Student: The target is a Bacillus 3-oxoacyl-ACP synthase, with this sequence: MIQEQTKIPRPILTQDAKERIENKLLISYLGEEEVLLTYYKDGYLYKNYITVADINPLNKTITCTDVVFHNQRMFKFGDVVEVE

The starting antibody Fv is: VH: EVQLQESGPSLVKPSQTLSLTCSVTGDSVTKDAWSWIRKFPGNKLEYMGYILKGGRTTYHPSLKSRISITRDTSKNQYYLQLNSVTTEDTATYYCARIKEIYWGQGTSVTVSS VL: DIVLTQSPATLSVTPGDSVSLSCRASQSIENYLHWYQQKSHESPRLLIKYASELESGIPSRFSGSGSGTDFTLSINSVETEDFGMYFCQQVDDEAATFGGGTKLEIK

Predicted structure:
């Protein structure tokens, strides 16, 4: 049985978690590795399999290609919760 | 032009393993994500899972303990295994490419004693 | 998970009528929603991409609208070939959830 999510507050990440996320995103960018990205949007968590096409440290964003649906998407670093 | 064709048994007994093959022509099974979808009696669709370009698989949570999707690049085929089937697994099974949404014809599978 | 609820479950119409089919998501999926048609004994056929983009080769009597959580498929002047099942699918989250479908049938 599939259940709807309930709204949650934005997760608070430790500095270690932030560093792991940044490293995994960089590895995906440099090596074209597929990763599962979990991100927060408007009270909910979403997951996408992506490869990182670009990293913009000035705007604090990444541009990704969804490897399942082929959507090109942009994410803010601050919205990323986990990379696997 | 991409074409997908399902093959496998039309009748499987409860507790056995359902094994299906999708034969692909016009594209490579290593160039995109490839999926299995089923339609139940009563016309409900379920996205069962897929195998990604890099070989990673993802599965519907209700199936995770008993599903396996694999591929054989030399034959340009990918496969569904569904273990421990019950009558609730009776459905039409489709293989599909997610990008540009090519579907196979579908193959009807009945799980019955 | 993201749940898609389609309504009505069945819609009985006469050819020439115009109709609207609803798909509601349990959380925002922005415009990442596809619509499919499936006739008896056929594979599903993609009609609308990304809530509102008509797929190549689909008649212009089909249109889609909405964003966020509320989506509509509209058929202007239903033709006899349009009867069958209609499904929405979210393509935002990797789970790729389908709605339960709406059956469009002749009155």
């Amino acid at each position: 049985m599939i259940q709807e999510q309930t709204k949650i507050p934005r997760p608070i990440l430790t500095q270690d978690a932030k560093e792991r996320i940044e490293n995994k995103l960089l590895i995906s960018y440099l090596g074209e590795e597929e990763v599962l990205l979990t991100y927060y949007k408007d009270g909910y968590l979403y997951k996408n399999y992506i490869t990182v096409a670009d990293i913009n440290p000035l705007n604090k964003t990444i541009t990704c290609t969804d490897v399942v649906f082929h959507n090109q998407r942009m994410f803010k670093f601050g919205d990323v919760v986990e990379v696997e | 032009e991409v074409q997908l064709q399902e093959s496998g048994p039309s009748l499987v007994k409860p507790s056995q393993t359902l094994s299906l093959t999708c034969s692909v022509t016009g594209d490579s099974v290593t160039k995109d994500a490839w999926s299995w979808i089923r339609k139940f009696p009563g016309n409900k669709l379920e996205y069962m899972g897929y195998i990604l370009k890099g070989g990673r698989t993802t599965y519907h949570p209700s199936l995770k303990s008993r599903i396996s999707i694999t591929r054989d690049t030399s034959k340009n085929q990918y496969y569904l295994q569904l273990n421990s089937v019950t009558t609730e697994d009776t459905a039409t099974y489709y293989c599909a490419r997610i990008k540009e949404i090519y579907w196979g014809q579908g193959t009807s599978v009945t799980v019955s004693s | 998970d993201i749940v898609l609820t389609q309504s009505p479950a069945t819609l009985s119409v006469t050819p020439g009528d115009s109709v609207s089919l609803s798909c509601r998501a349990s959380q925002s999926i922005e415009n990442y929603l596809h619509w499919y048609q499936q006739k008896s004994h056929e594979s599903p056929r993609l009609l609308i991409k990304y809530a509102s983009e008509l797929e190549s080769g689909i008649p212009s009597r089909f249109s889609g609208s909405g964003s966020g959580t509320d989506f509509t498929l509209s058929i202007n002047s239903v033709e006899t070939e349009d009867f069958g099942m209609y499904f929405c699918q979210q393509v935002d989250d990797e789970a790729a959830t389908f709605g339960g479908g709406t059956k469009l049938e002749i009155k």

Tutor: Every structure and binding effect we discuss is predicted, not measured.

Student: Numbering each chain sequentially, what do heavy Tyr50Gly and light Tyr50Phe do?

Tutor: Predicted affinity decreases sharply, and no reliable pose emerges. Heavy Tyr50 rests against target Tyr49 and Val68, while light Tyr50 hydrogen-bonds to target Asn71. The mutations remove one ring and the other's hydroxyl, but their effects can't be separated.

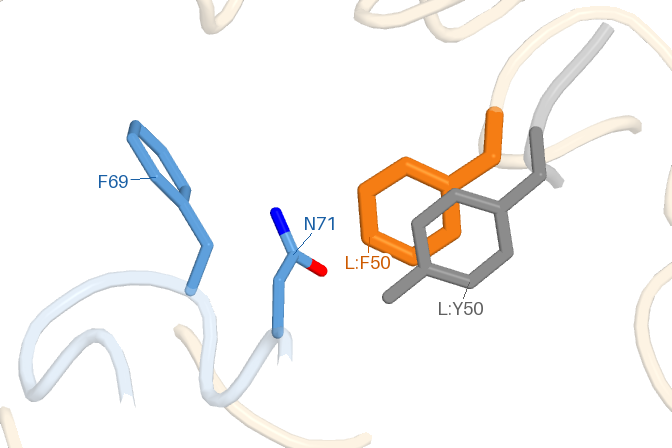
Light Tyr50Phe is overlaid on the earlier pose near Phe69 and Asn71, with the old side chain gray, the new orange and target residues blue. These views use one predicted model apiece and draw its polar contacts as dashes; the text counts only contacts that most of the models share.

Student: What about heavy Thr57Trp with light Ser28Arg and Asp93Arg?

Tutor: Computed binding goes down steeply, without a dependable pose. Thr57 only grazes the target, but Ser28's backbone bonds to target Tyr46, and Asp93 to target Lys47's backbone. Bulky replacements may crowd these contacts.

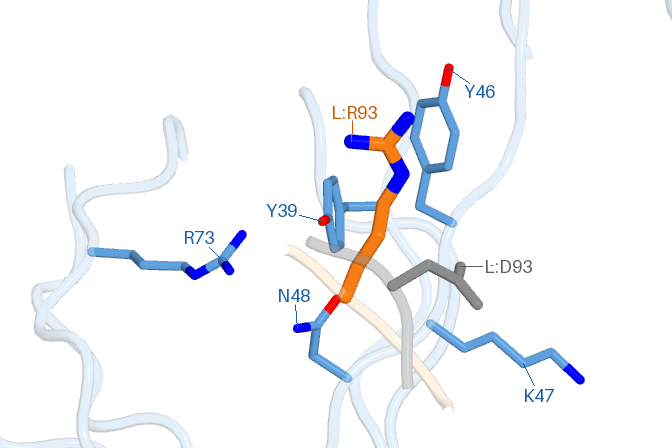
Light Asp93Arg is shown near target Tyr46, Lys47 and Arg73.

Student: And heavy Tyr50Val with Leu52Phe?

Tutor: This is expected to be a much weaker binder, with uncertain placement. Both original residues touch target Tyr49, and Leu52 also meets target Glu34 and Val67. Shrinking one while enlarging the other may spoil their shared fit.

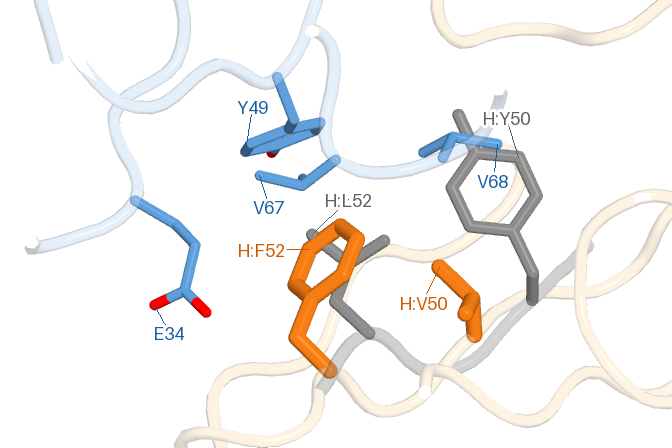
Heavy Tyr50Val and Leu52Phe appear beside target Tyr49, Val67 and Val68.

Student: Suppose we pair heavy Tyr50Trp with light Gln27His?

Tutor: Predicted affinity decreases greatly, and the complex can't be modelled confidently. Gln27 bonds to target Gln5 and lies against target Tyr44 and Tyr46. Histidine may not match that reach, or tryptophan may be too large.

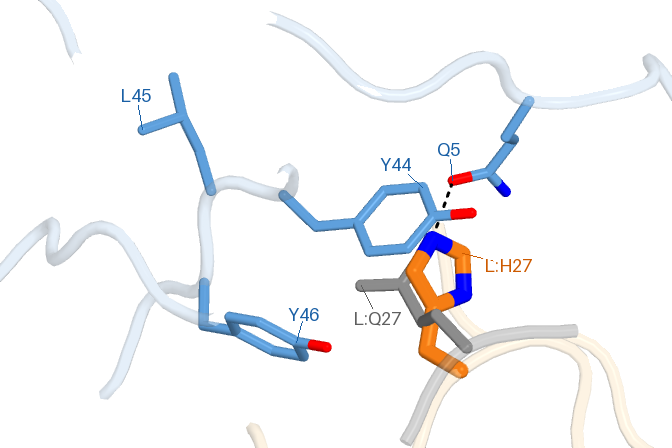
Light Gln27His is drawn with target Gln5, Tyr44 and Tyr46.

Student: How do light Val91Ile and Asp92Gln fare?

Tutor: Computed binding is about unchanged, so we keep the starting design. Ile91 still touches target Phe69. Gln92 trades salt bridges with target Lys41 and Arg73 for hydrogen bonds to target Tyr39 and Arg73, perhaps offsetting lost bonds to target Asn71 and Lys47.

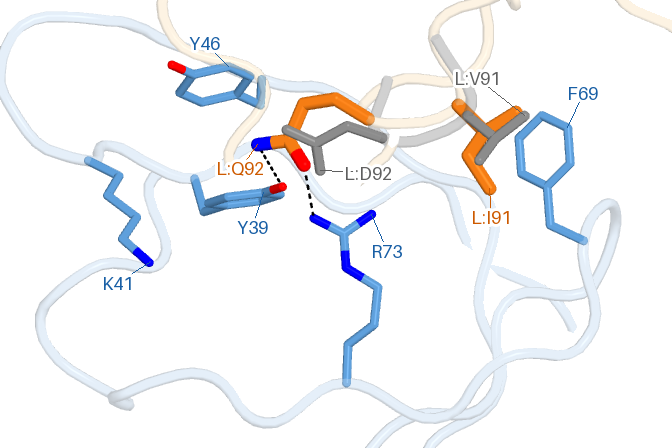
Light Val91Ile and Asp92Gln are shown with target Tyr39, Lys41, Phe69 and Arg73.

Student: What of heavy Ile98Asp with light Val91Gly and Asp93Phe?

Tutor: Expect a far weaker binder, with no trustworthy pose. Ile98 and Val91 both cover target Phe69, a greasy surface that a charge and a glycine probably serve poorly. Phe93 also gives up the side-chain bond to target Lys47's backbone.

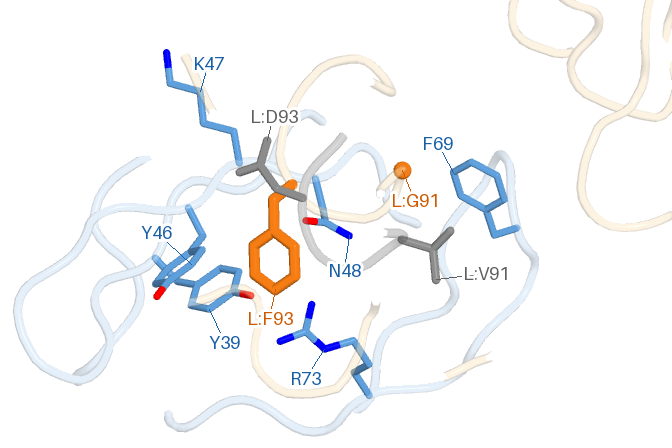
Light Val91Gly and Asp93Phe appear near target Lys47 and Phe69.

Student: And heavy Gly54Asp and Ile98Met with light Ala96Asp?

Tutor: Computed binding goes down a long way, leaving the pose unresolved. Gly54's backbone bonds to target Glu34, which could repel an aspartate. Ala96 and Ile98 touch target Phe69, where burying a charge at 96 could also be costly.

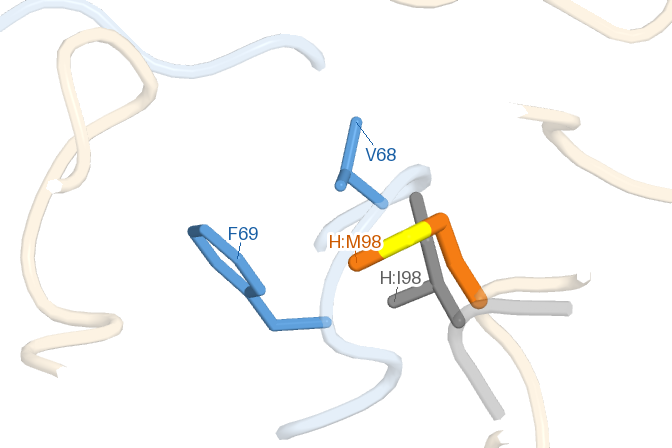
Heavy Ile98Met is drawn beside target Val68 and Phe69.

Student: What happens with heavy Tyr50Ser and Leu52Arg?

Tutor: There is a large decrease in predicted affinity, and no credible pose. Polar side chains replace the pair covering target Tyr49, Val67 and Val68, plausibly sacrificing hydrophobic contact.

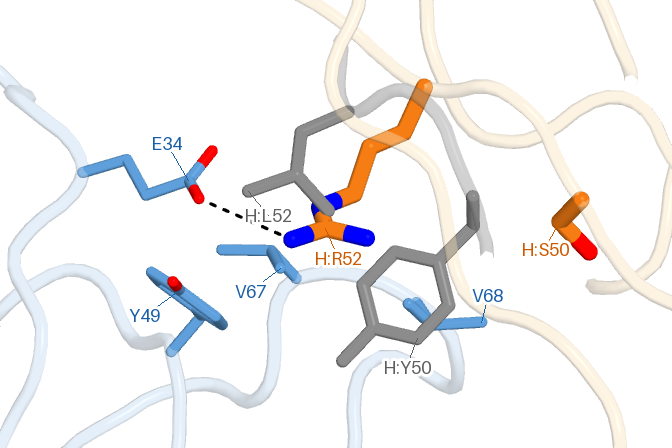
Heavy Tyr50Ser and Leu52Arg are shown with target Glu34, Tyr49, Val67 and Val68.

Student: How about light Asn31Lys and Asp93Ser?

Tutor: Predicted affinity increases, making this the working design. Ser93 keeps the bond to target Lys47's backbone and adds contact with target Tyr46, so a small hydroxyl seems to fit. Position 31 has no lasting target contact either way, though it may contribute indirectly.

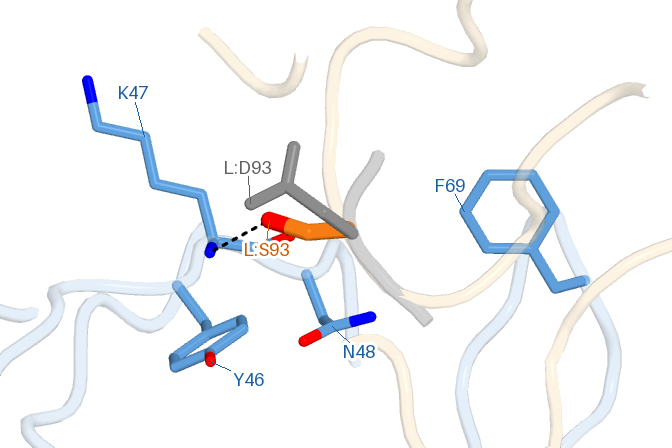
Light Asp93Ser appears beside target Tyr46, Lys47 and Asn48.

Student: On that design, what do heavy Leu52Phe and light Val91Thr and Glu94Thr do?

Tutor: Computed binding goes down. Phe52 exchanges target Glu34 for Val68, Thr91 loses the backbone bond to target Asn71, and Ser93 leaves target Tyr46. Thr94's added bond to target Lys47's backbone apparently can't compensate.

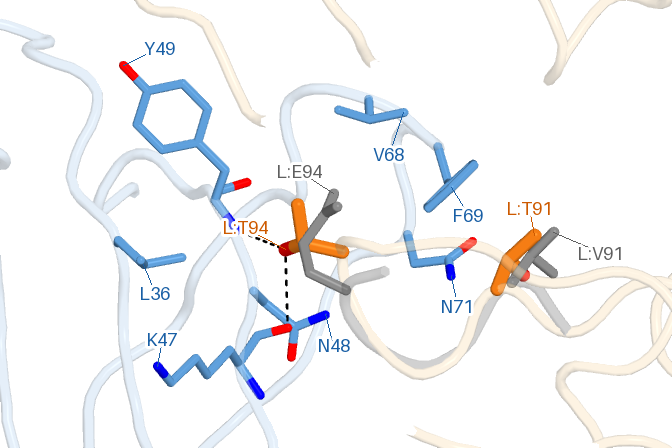
Light Val91Thr and Glu94Thr are drawn with target Lys47, Tyr49, Phe69 and Asn71.

Student: And heavy Arg56His with light Tyr50Arg?

Tutor: The mutant is expected to be a much weaker binder, and its position is unclear. Arg56 lies on target Tyr49 and bonds to the backbones of target Glu34 and Glu84, a span histidine probably can't cover. Light Tyr50's bond to target Asn71 is also at stake.

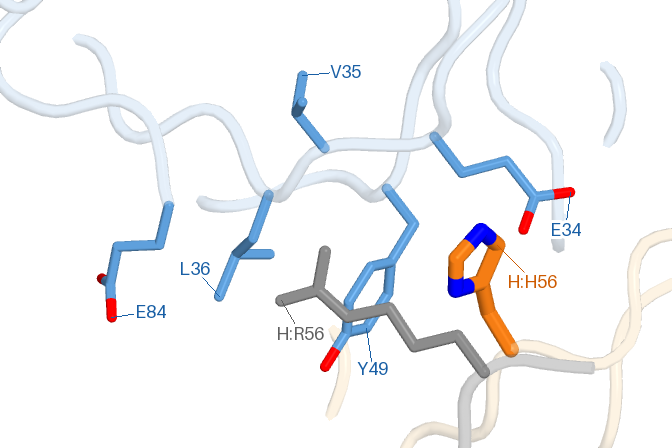
Heavy Arg56His is overlaid on the earlier pose near target Glu34, Tyr49 and Glu84.

Student: What about just heavy Leu52Phe and light Val91Thr?

Tutor: Predicted affinity decreases, so this pair is unfavorable even without Glu94Thr. Phe52 keeps leucine's partners, but heavy Gly54 loses its bond to target Glu34. The more polar Thr91 leaves target Phe69 and Asn71. Either mutation could be responsible.

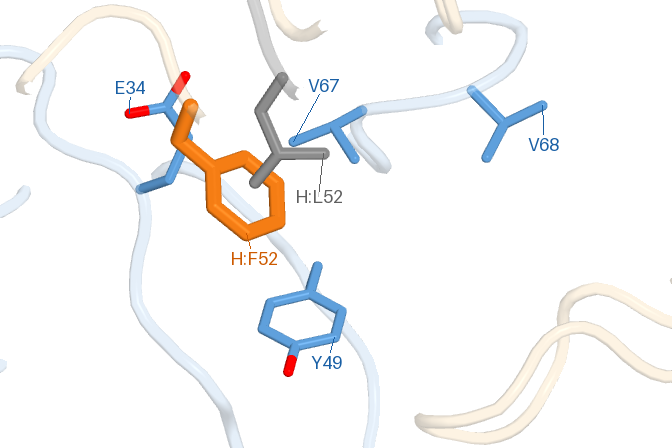
Heavy Leu52Phe is shown against target Glu34, Tyr49 and Val67.

Student: How does heavy Thr58Asp with light Asp92Glu and Glu94Thr fare?

Tutor: It is expected to be a stronger binder and becomes the working design. Glu92 keeps the salt bridge to target Arg73 while reaching target Tyr39 and Tyr46, perhaps through its extra length. Asp58 preserves the bond to target Tyr49, and Thr94 the backbone pairing with target Lys47. No single mutation can be credited.

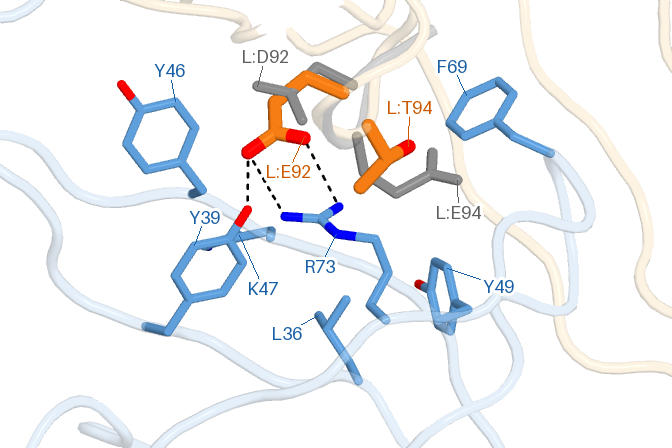
Light Asp92Glu and Glu94Thr appear with target Tyr39, Tyr46, Lys47 and Arg73.

Student: What do heavy Ile98Pro and light Glu30Ser bring?

Tutor: Computed binding goes up, and both join the working design. Pro98 keeps isoleucine's contacts with target Val68 and Phe69 and may stiffen its loop. Ser30 swaps a salt bridge with target Lys41 for a hydrogen bond, while Glu92 gains backbone bonds to target Tyr39 and Arg73.

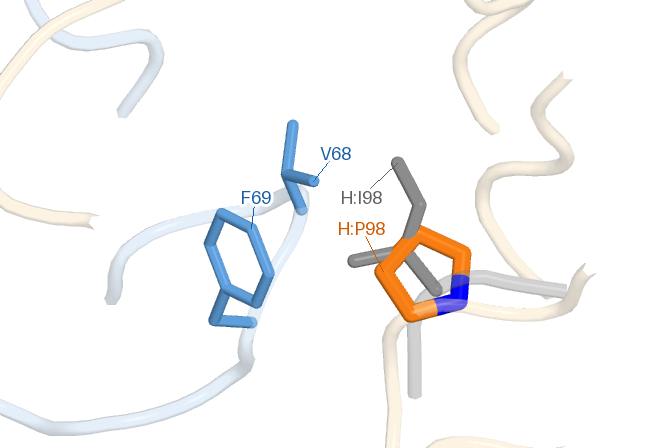
Heavy Ile98Pro is drawn against target Val68 and Phe69.

Student: And heavy Arg56Asn with light Ser93Pro?

Tutor: Predicted affinity decreases sharply, and the pose moves. Asn56 still touches target Tyr49 but no longer bonds to target Glu84's backbone. Pro93, lacking a hydroxyl, leaves target Tyr46 and Lys47 for Asn48, and heavy Asp58 loses target Tyr49. The lost bonds probably helped anchor the antibody.

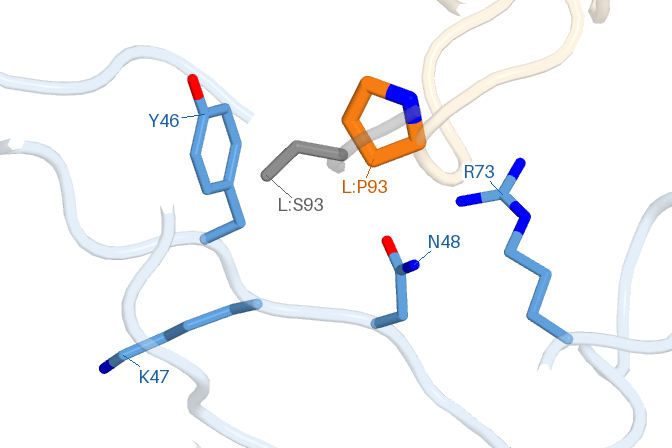
Light Ser93Pro is shown near target Tyr46, Lys47 and Asn48.

Student: What about heavy Tyr50Ile with light Ser30Glu?

Tutor: Computed binding holds roughly steady, so the working design stays. Ile50 keeps target Val68 but loses target Tyr49, while Glu30 restores its salt bridge to target Lys41. The effects may cancel, or both may be small.

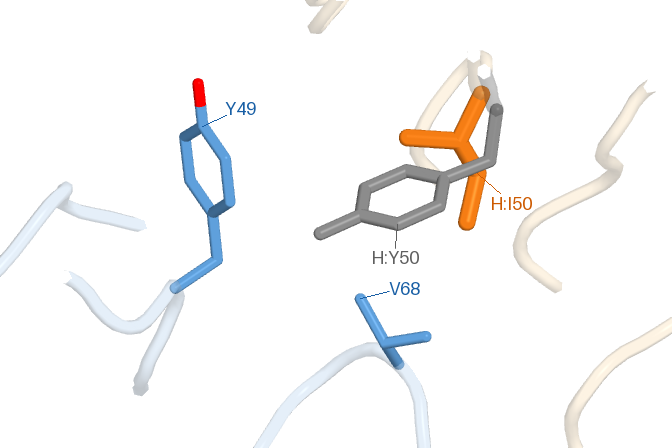
Heavy Tyr50Ile appears beside target Tyr49 and Val68.

Student: And heavy Tyr50Asp with light Tyr50Gly?

Tutor: Predicted affinity is essentially unchanged, and neither is kept. Asp50 retains only target Val68, and Gly50 leaves target Asn71. New contacts, heavy Tyr47 with target Phe69 and light Tyr32 with target Asn71, may compensate. Neither Tyr50 is essential here, so the earlier losses can't simply be blamed on removing them.

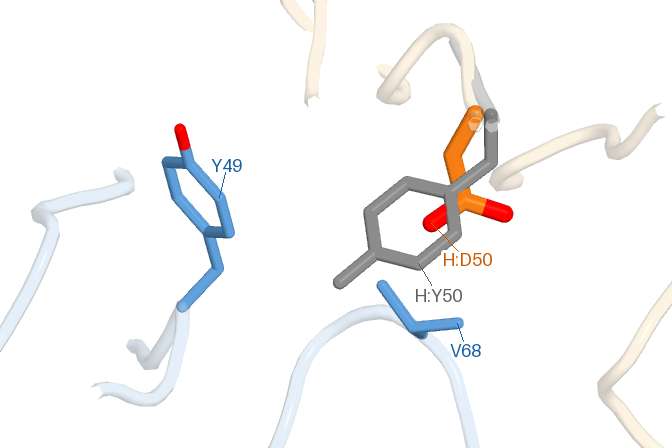
Heavy Tyr50Asp is drawn with target Tyr49 and Val68.

Student: Which design is best overall?

Tutor: The working design, carrying heavy Thr58Asp and Ile98Pro with light Glu30Ser, Asn31Lys, Asp92Glu, Asp93Ser and Glu94Thr. Its interface is confidently modelled, and it is expected to be a far stronger binder than the start: VH: EVQLQESGPSLVKPSQTLSLTCSVTGDSVTKDAWSWIRKFPGNKLEYMGYILKGGRTDYHPSLKSRISITRDTSKNQYYLQLNSVTTEDTATYYCARPKEIYWGQGTSVTVSS VL: DIVLTQSPATLSVTPGDSVSLSCRASQSISKYLHWYQQKSHESPRLLIKYASELESGIPSRFSGSGSGTDFTLSINSVETEDFGMYFCQQVESTAATFGGGTKLEIK

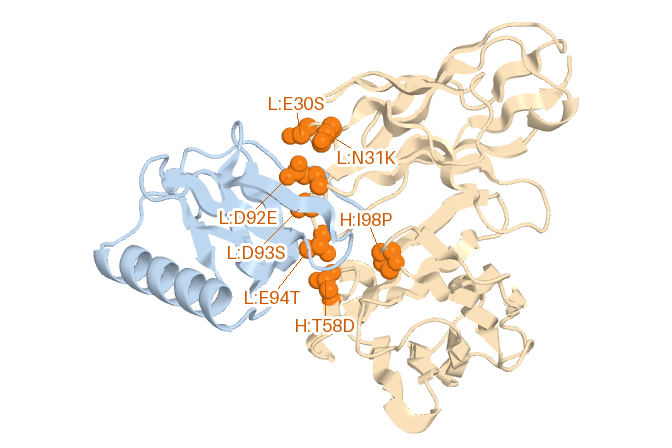
The whole final complex shows the target pale blue, the binder pale orange and the mutated side chains as orange spheres.

Student: So what does this target want from a binder?

Tutor: The predictions favor a light-chain loop fitted along target Tyr46 to Asn48, with glutamate at 92 reaching target Tyr39, Lys41 and Arg73, a small hydrogen-bonding serine at 93, and backbone pairing at 94. They favor compact nonpolar residues against target Phe69: heavy Pro98 and light Val91 and Ala96. Around target Tyr49 and Glu34, they favor heavy Leu52, Gly54, the long Arg56 and a hydrogen-bonding partner at 58. Light 30 and both Tyr50 positions allow some variation in the later designs.

They argue against charges facing target Phe69, bulk or proline at light 93, shortening heavy Arg56, and pairing heavy Phe52 with light Thr91. Since mutations always come in groups, the preferences at individual positions remain inferences.